The target is a bacterial anti-sigma factor antagonist, a kind of protein that helps regulate transcription. The site is mostly helical, with hydrophobic side chains set among small polar residues and several charged ones.

Target sequence: MGISCKRNDEKKTATIQVEGQFDFSLHQAFRDAYRDLTLPGTHVRLDLSKTSYMDSSALGMILLLKEHTDKLGGKITLVSPSEAVNKILTIANFHKLLPVEN

The binder is a nanobody, starting from this sequence: EVQLVESGGGVVQPGGSLRLSCAASGFTENVLFEYWYRQAAGIERELIASIFIGFGTDYVDSVKGRFTISRDNSENTMYLQMNSLRAEDTGLYYCTALALTEGGKGKDSVREYWGQGTLVTVSS

In silico complex, binder last:
Amino acid sequence: MGISCKRNDEKKTATIQVEGQFDFSLHQAFRDAYRDLTLPGTHVRLDLSKTSYMDSSALGMILLLKEHTDKLGGKITLVSPSEAVNKILTIANFHKLLPVEN
Amino acid sequence: EVQLVESGGGVVQPGGSLRLSCAASGFTENVLFEYWYRQAAGIERELIASIFIGFGTDYVDSVKGRFTISRDNSENTMYLQMNSLRAEDTGLYYCTALALTEGGKGKDSVREYWGQGTLVTVSS
């Protein structure tokens, strides 16, 4: 399974890391990683540093995560996308929707 | 009021075809993504097909080559063409849309909308 999640409730942060191909096969694991995040104001960091590829379903899954964090009054940051992933984010215009840190 | 209405479900024999429609109305927001989910009895909903408007489409492996998602932007309607149907394709099919709500000054948010579902039964 290419998904891991690390929470720090004192800082109200969670880091979700996706390793390898981010596609339909990870849909359930990705949803499971965040559905228990319920603390108001939680900052979610989606770590893409080990993500080699994303398809259009992955872009949609990121938007579902953003909807979840918005409901908590929190925020989401995309972290360390590779050159290949960053091209996909750029084509999809995600830099305008979500903060990206390198 | 924003609504998504599915139609086109029905009873079909194995190997047959159906075309599902998802008509969207009342949207003032920018729709970015649309999805089809399906749910068989006793199972959690399964994401089966997606379309990022203006970018591309993707499918779960079990439907690749048999199902085609498409969209008519002038009619604000998404379609799912289902060919070579199998008994395991039986279920309630939902469409969803993810729309961007501009909040100003970097406070954009995404809102998810769901239809009520249309039933597909594949049986001999």
């Amino acid at each position: 399974m290419g998904i891991s999640c690390k929470r720090n409730d004192e800082k109200k942060t969670a880091t979700i890391q996706v390793e390898g191909q981010f596609d339909f096969s990870l849909h359930q694991a990705f949803r499971d990683a965040y559905r228990d995040l319920t603390l108001p104001g939680t900052h979610v960091r989606l770590d893409l540093s080990k993500t080699s590829y994303m398809d259009s379903s992955a872009l949609g899954m990121i938007l579902l995560l953003k909807e979840h964090t918005d409901k908590l009054g929190g925020k989401i940051t995309l972290v360390s996308p590779s050159e290949a992933v960053n091209k996909i984010l750029t084509i999809a215009n995600f830099h305008k929707l979500l903060p990206v840190e390198n | 009021e924003v609504q998504l209405v599915e139609s086109g479900g029905g009873v079909v024999q194995p190997g047959g075809s159906l075309r599902l429609s998802c008509a969207a109305s009342g949207f003032t927001e920018n729709v970015l993504f649309e999805y089809w989910y399906r749910q068989a009895a006793g199972i959690e909903r399964e994401l089966i097909a997606s379309i990022f408007i203006g970018f591309g489409t993707d499918y779960v492996d079990s439907v690749k080559g048999r199902f085609t998602i498409s969209r008519d932007n002038s009619e604000n309607t998404m379609y799912l063409q289902m060919n070579s149907l199998r008994a395991e394709d039986t279920g309630l099919y939902y469409c969803t849309a993810l729309a961007l709500t501009e909040g100003g000054k970097g406070k954009d948010s995404v809102r998810e909308y769901w239809g009520q579902g249309t039933l597909v039964t594949v049986s001999s």

Numbering runs sequentially along each chain, with no antibody scheme. Initially, the binder's CDR1 loop lies over target G60 and L63, CDR2 reaches from target F24 and S56 to F94, and CDR3 meets target L63, L64, K66 and L97. Every structure and outcome here is computed rather than measured, with effects judged by how a structure prediction model rates the interface.

What does S to R at position 109 do?

Prediction: It is expected to help. In CDR3, S109 only grazes target K66 and D70. The longer arginine rests against target D70 and hydrogen bonds to its backbone, and its positive charge plausibly suits this acidic neighbor. Elsewhere, binder E44 gains a salt bridge with target R31. This mutant becomes the current lead.

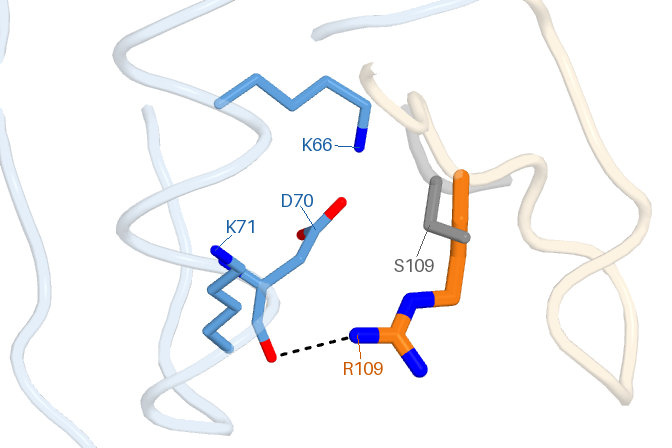
S to R at position 109 beside target K66, D70 and K71, with the old side chain gray, the new one orange and target residues blue. In every panel, a dashed line is a polar contact in that particular model; the description keeps to bonds found in a majority of the models.

How does L to V at position 100 fare?

Prediction: Predicted binding is weaker. In the current lead, this CDR3 leucine leans on target L97, and the shorter valine may fail to reach it. The mutant cannot be placed reliably on the target, so that remains an inference.

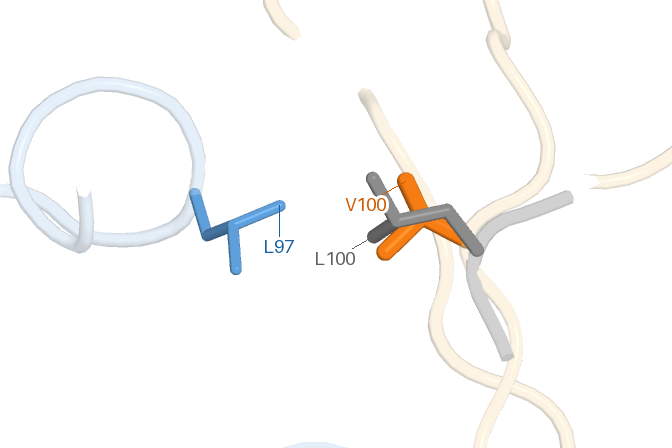
L to V at position 100, with target L97.

What if L to V at position 100 comes with K to L at position 107?

Prediction: The pair is disfavored by the calculation. Binder K107, also in CDR3, has no steady partner to lose, but a leucine there does not make up for shortening position 100. The binding arrangement is again uncertain.

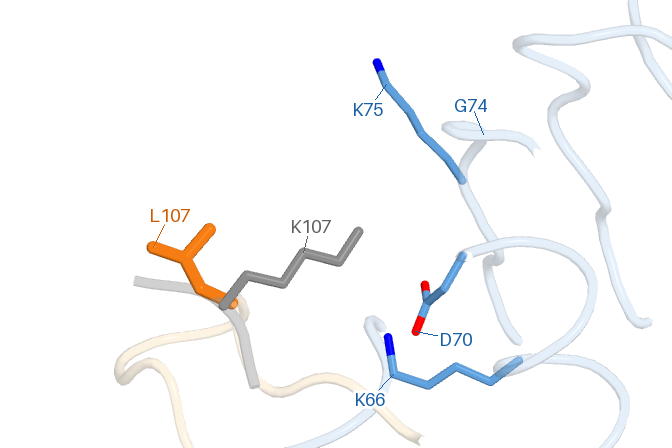
K to L at position 107, with target K66, D70, G74 and K75.

What about F to V at position 33 together with L to V at position 98?

Prediction: Predicted binding is stronger. In CDR1, F33 lies against target S57 and G60, whereas valine only skims the surface. In CDR3, V98 keeps the leucine's contacts with target L63 and L64 but gives up G60. Binder Y35 now settles against target S57 and G60 and hydrogen bonds to the S57 backbone, suggesting that smaller neighbors give it room. The salt bridge from binder E44 is lost, but both changes are carried forward.

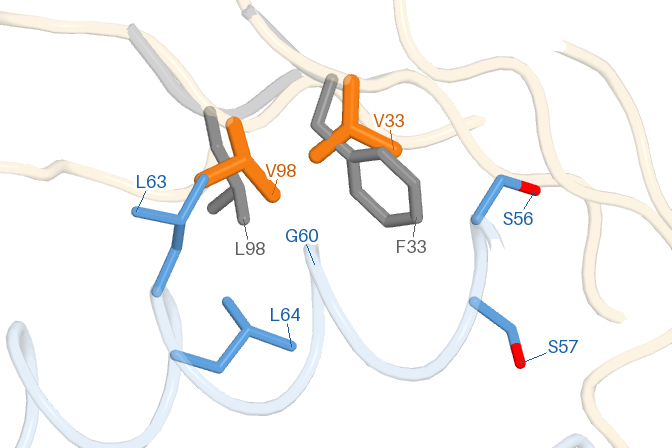
L to V at position 98 and F to V at position 33, with target S57, G60, L63 and L64.

What happens with L to Q at position 32, F to W at 52, D to N at 58 and K to L at 107?

Prediction: They are expected to hurt badly. In the current lead, L32 touches target L63, F52 fits against target L59, A92 and F94, and D58 hydrogen bonds to target S56. Added polarity at 32, extra bulk at 52 or altered bonding at 58 could each be responsible, and no dependable structure emerges to separate them.

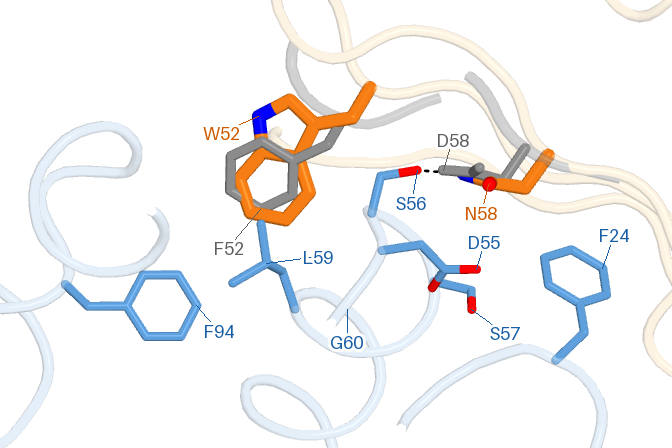
F to W at position 52 and D to N at position 58, with target F24, D55, S56, L59 and F94.

How does the design respond to V to N at position 110?

Prediction: Predicted binding is far weaker. This CDR3 valine nestles against target L63, K66 and E67, all of which asparagine scarcely reaches. The spot probably prefers a nonpolar group, since even lysine and glutamate offer hydrocarbon stems to pack against.

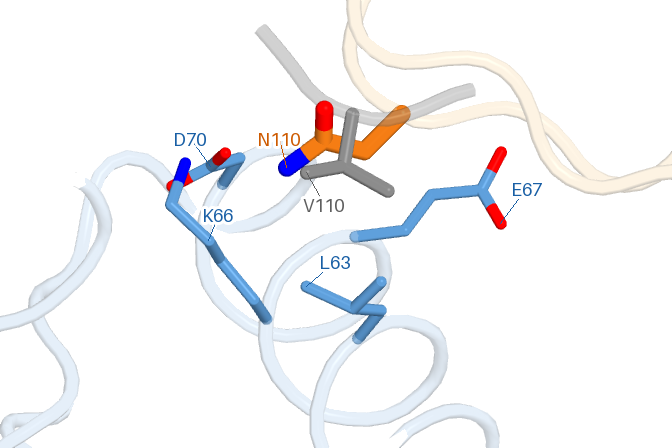
V to N at position 110, with target L63, K66, E67 and D70.

And Y to N at position 35?

Prediction: The calculation strongly disfavors it. Binder Y35 covers target S57 and G60 and hydrogen bonds to the backbone of target S57 and M61. Asparagine manages only a glancing contact with target L64. The nanobody shifts, and its S50 loses its hold on target F24, S56 and S57. Tyrosine's reach and flat ring seem well suited to the opening that a glycine leaves on a helix.

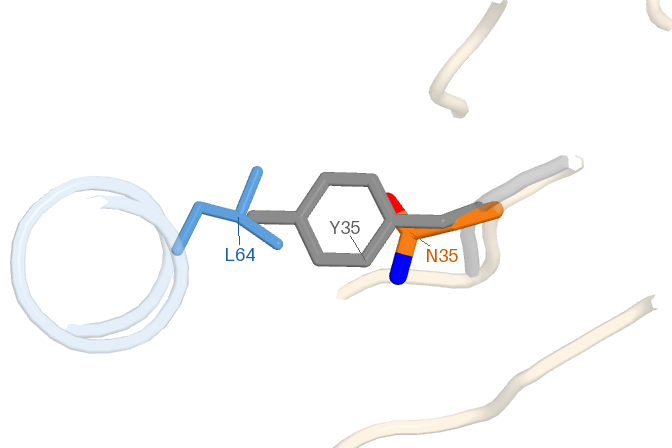
Y to N at position 35 near target L64, with the old binder overlaid on the new pose.

What comes of G to T at position 56?

Prediction: It is predicted to boost binding. Both residues at this CDR2 position just brush target S56. That serine gains packing from binder S50 and loses it from binder F52 and F55, so the contacts offer no clear explanation. The threonine joins the current lead.

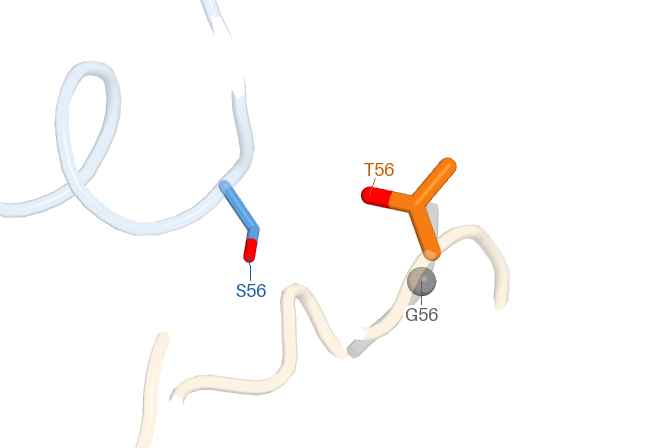
G to T at binder position 56, with target S56.

What about L to M at position 32, D to K at 58, L to V at 100 and K to L at 107?

Prediction: Predicted binding is much weaker. Binder M32 and V100 keep their respective contacts with target L63 and L97, and L107 finds target P99. Binder K58 even replaces a like-charge pairing with a salt bridge to target D55. However, the aspartate's hydrogen bonds to target S56 vanish, and binder Y35 lets go of target S57. Those losses may outweigh the new attraction.

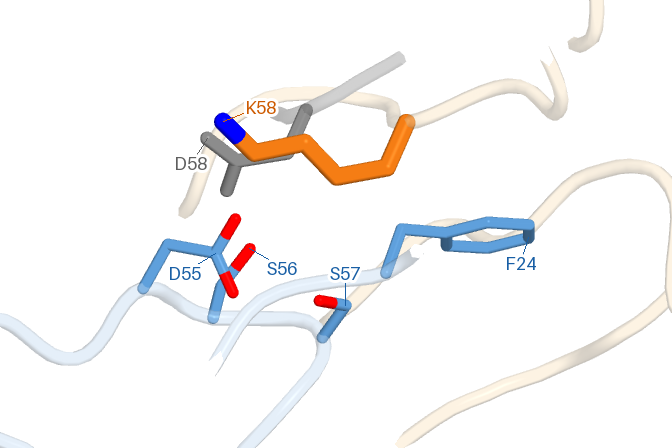
D to K at position 58, with target F24, D55, S56 and S57.

How do F to G at position 55, T to S at 57, D to E at 58 and L to V at 100 fare together?

Prediction: They are predicted to diminish binding sharply. Glycine removes the ring that meets target I91, while glutamate keeps the charge at 58 but may overshoot target S56. With no trustworthy placement for the mutant, neither can be singled out.

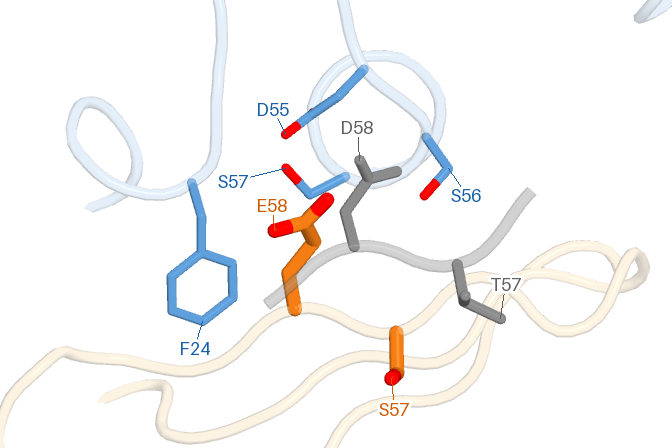
D to E at position 58 and T to S at position 57, with target F24, D55, S56 and S57.

What follows from E to S at position 29, T to S at 56, D to N at 58 and K to Y at 107?

Prediction: This set is heavily disfavored by the calculation. Binder positions 29, 56 and 107 have little or no target contact in the current lead. Suspicion therefore falls on position 58 and its bonds to target S56, though the modelled complex is too uncertain to confirm it.

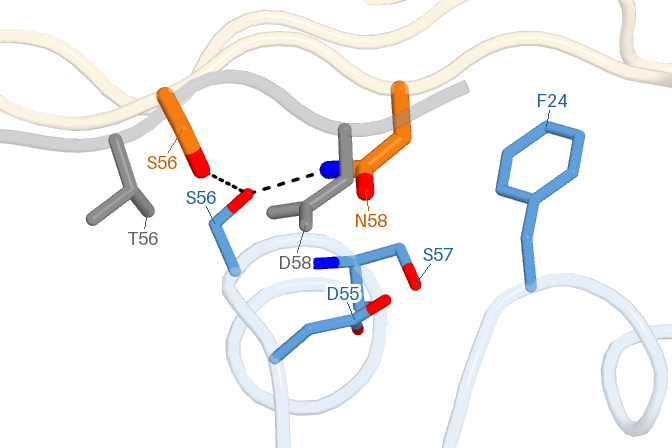
D to N at position 58 and T to S at position 56, with target F24, D55, S56 and S57.

What about V to L at position 33, F to L at 52, V to W at 110 and E to F at 112?

Prediction: They are expected to hurt severely. Binder V33, V110 and E112 already sit against the target helix running from G60 to E67, so larger replacements may crowd it. Leucine at 52 also removes an aromatic partner for target F94. No convincing binding mode is found.

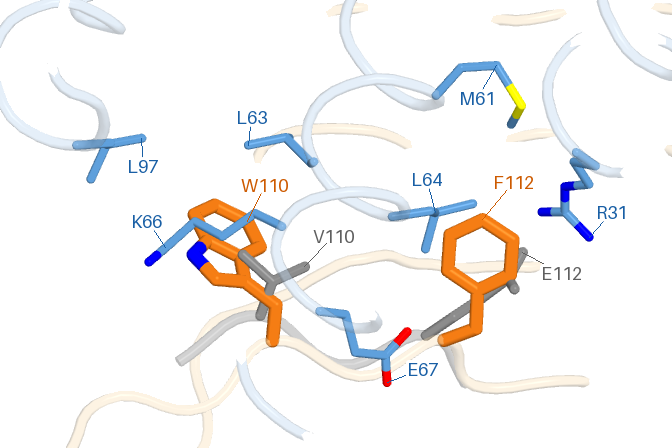
V to W at position 110 and E to F at position 112, overlaid on the earlier pose, with target L63, L64, K66 and E67.

What is the effect of V to S at position 33, F to M at 55, D to L at 58 and R to N at 109?

Prediction: Predicted binding is far weaker. A leucine side chain cannot reproduce the hydrogen bonds from binder D58 to target S56, and the other changes alter residues facing target G60, I91 and D70. The mutant's position is unresolved, leaving the cause open.

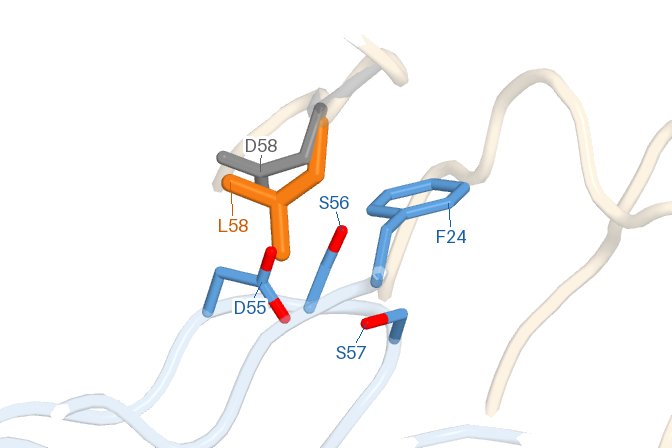
D to L at position 58, overlaid on the earlier pose, with target F24, D55, S56 and S57.

What does D to G at position 58 do alone?

Prediction: It is predicted to diminish binding greatly. Aspartate contacts target F24 and D55 and hydrogen bonds to both the side chain and backbone of target S56. Glycine offers only a backbone hydrogen bond to that serine, and binder V60 loses touch with target F24. The aspartate's fit appears to be worth more than any repulsion from target D55.

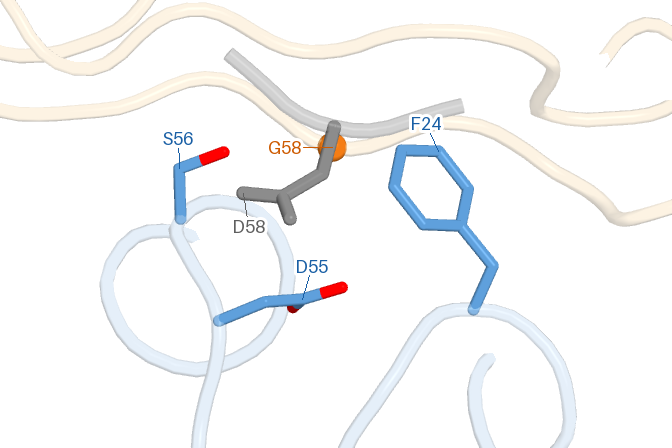
D to G at position 58, with target F24, D55 and S56.

How about L to I at position 32, T to L at 56, R to Y at 109 and R to H at 111?

Prediction: The calculation strongly disfavors this mutant. The first three positions keep similar contacts, and H111 gains a hydrogen bond to target E67. Meanwhile, binder S50 stops packing against target S56, and binder F55 leaves target I91. A disturbed CDR2 may contribute, but the contacts do not readily explain so large a drop.

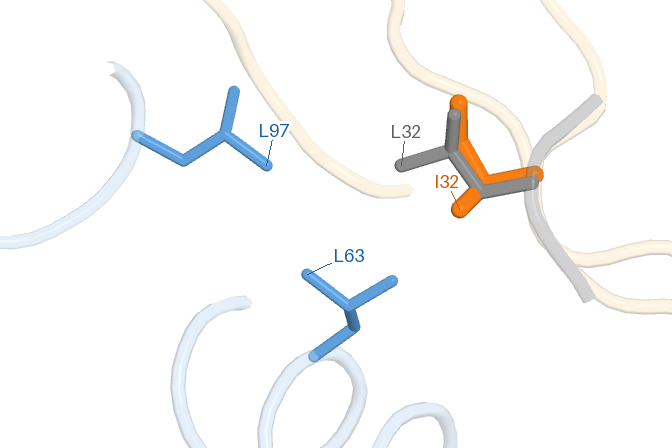
L to I at position 32, with target L63 and L97.

What if G to D at position 54 is paired with K to L at position 107?

Prediction: The pair is expected to hurt a great deal. Binder G54 has no lasting target contact, and K107 only grazes target D70. The mutant yields no reliable complex. Perhaps CDR2 needs glycine's flexibility or tolerates a charge poorly here, but the change is not tested alone.

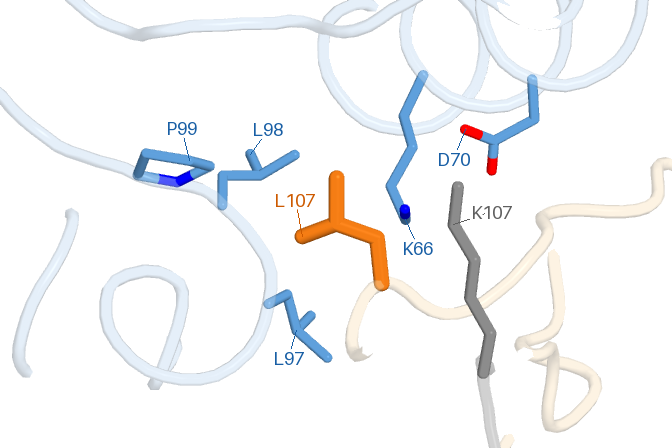
K to L at position 107, overlaid on the earlier pose, with target K66, D70, L97, L98 and P99.

What happens with L to M at position 32, T to S at 57, L to V at 100 and K to L at 107?

Prediction: The combination is favored by the calculation. Binder L107 now lies against target K66, L97 and L98, with a backbone-to-backbone hydrogen bond to L97. Binder M32 keeps target L63 and adds L97, which binder E102 also reaches. Position 100 moves from target L97 to L63, while position 57 remains peripheral.

Valine at 100 is disfavored alone in an earlier lead, so it may work here because other residues cover target L97. Three of these changes also appear in the much poorer mutant carrying K58 and retaining T57, which again suggests that binder D58 matters. All four changes enter the current lead.

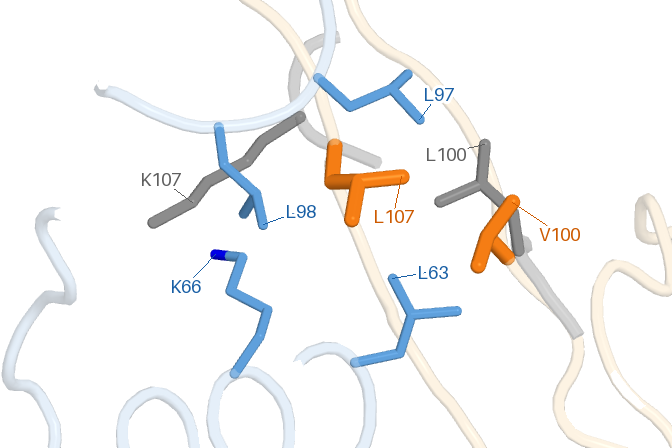
K to L at position 107 and L to V at position 100, with target L63, K66, L97 and L98 and the old binder overlaid on the new pose.

What do T to L at position 56 and D to K at position 58 do?

Prediction: Predicted binding is much weaker. Position 56 trades packing against target S56 for a hydrogen bond from its own backbone. Binder K58 still touches target F24 and D55, but forms no salt bridge and loses the aspartate's bonds to target S56. Binder S50 and M32 also shed contacts, so the disruption seems to spread.

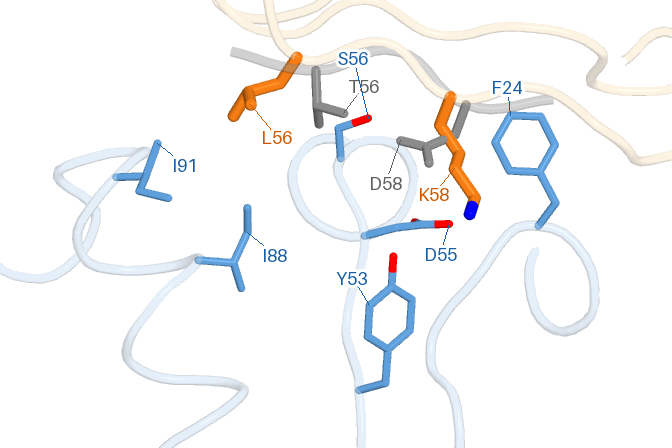
D to K at position 58 and T to L at position 56, with target F24, D55, S56 and I91.

What does F to G at position 55 do alone?

Prediction: It is expected to hurt. The phenylalanine ring covers target L59 and I91, while glycine makes no steady contact, probably leaving that hydrophobic patch more exposed. Packing also lapses between binder M32 and target L97, and between binder S50 and target S56. The current lead stays.

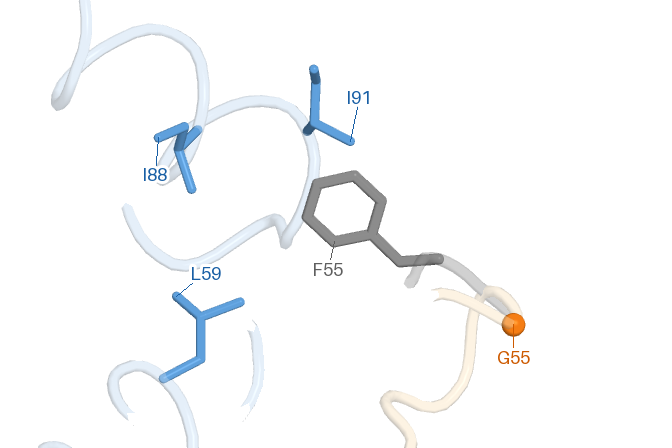
F to G at position 55, with target L59, I88 and I91.

The best design overall carries M32, V33, T56, S57, V98, V100, L107 and R109 in place of the starting residues. Its predicted binding is far stronger than the start's, and its interface is modelled with confidence.

Final sequence: EVQLVESGGGVVQPGGSLRLSCAASGFTENVMVEYWYRQAAGIERELIASIFIGFTSDYVDSVKGRFTISRDNSENTMYLQMNSLRAEDTGLYYCTAVAVTEGGKGLDRVREYWGQGTLVTVSS

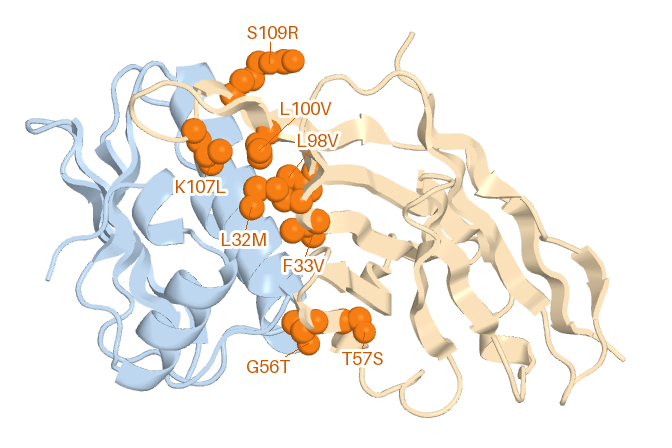
The whole final complex, with the target pale blue, the binder pale orange and side chains that differ from the start as orange spheres.

So what does this target want from a binder? The predictions favor precise hydrogen bonding around target S56 and S57, supplied by aspartate at binder position 58 and tyrosine at 35, with support from serine at 50. They also favor hydrophobic cover: phenylalanine at 55 over target L59 and I91, and valine at 110 against target L63, K66 and E67. Binder F52 covers target A92 and F94, though it is never changed alone.

Other preferences emerge only in groups. Compact valines at binder positions 33 and 98 are favored together, as is the set of M32, S57, V100 and L107, which builds up contact around target L97.

The predictions argue against asparagine at 35 or 110, against stripping the ring from 55 and, more tentatively, against bulky residues facing the target's G60 to E67 helix. They most consistently disfavor replacing binder D58: despite its like-charged neighbor on the target, every mutant lacking it is predicted to bind far more weakly.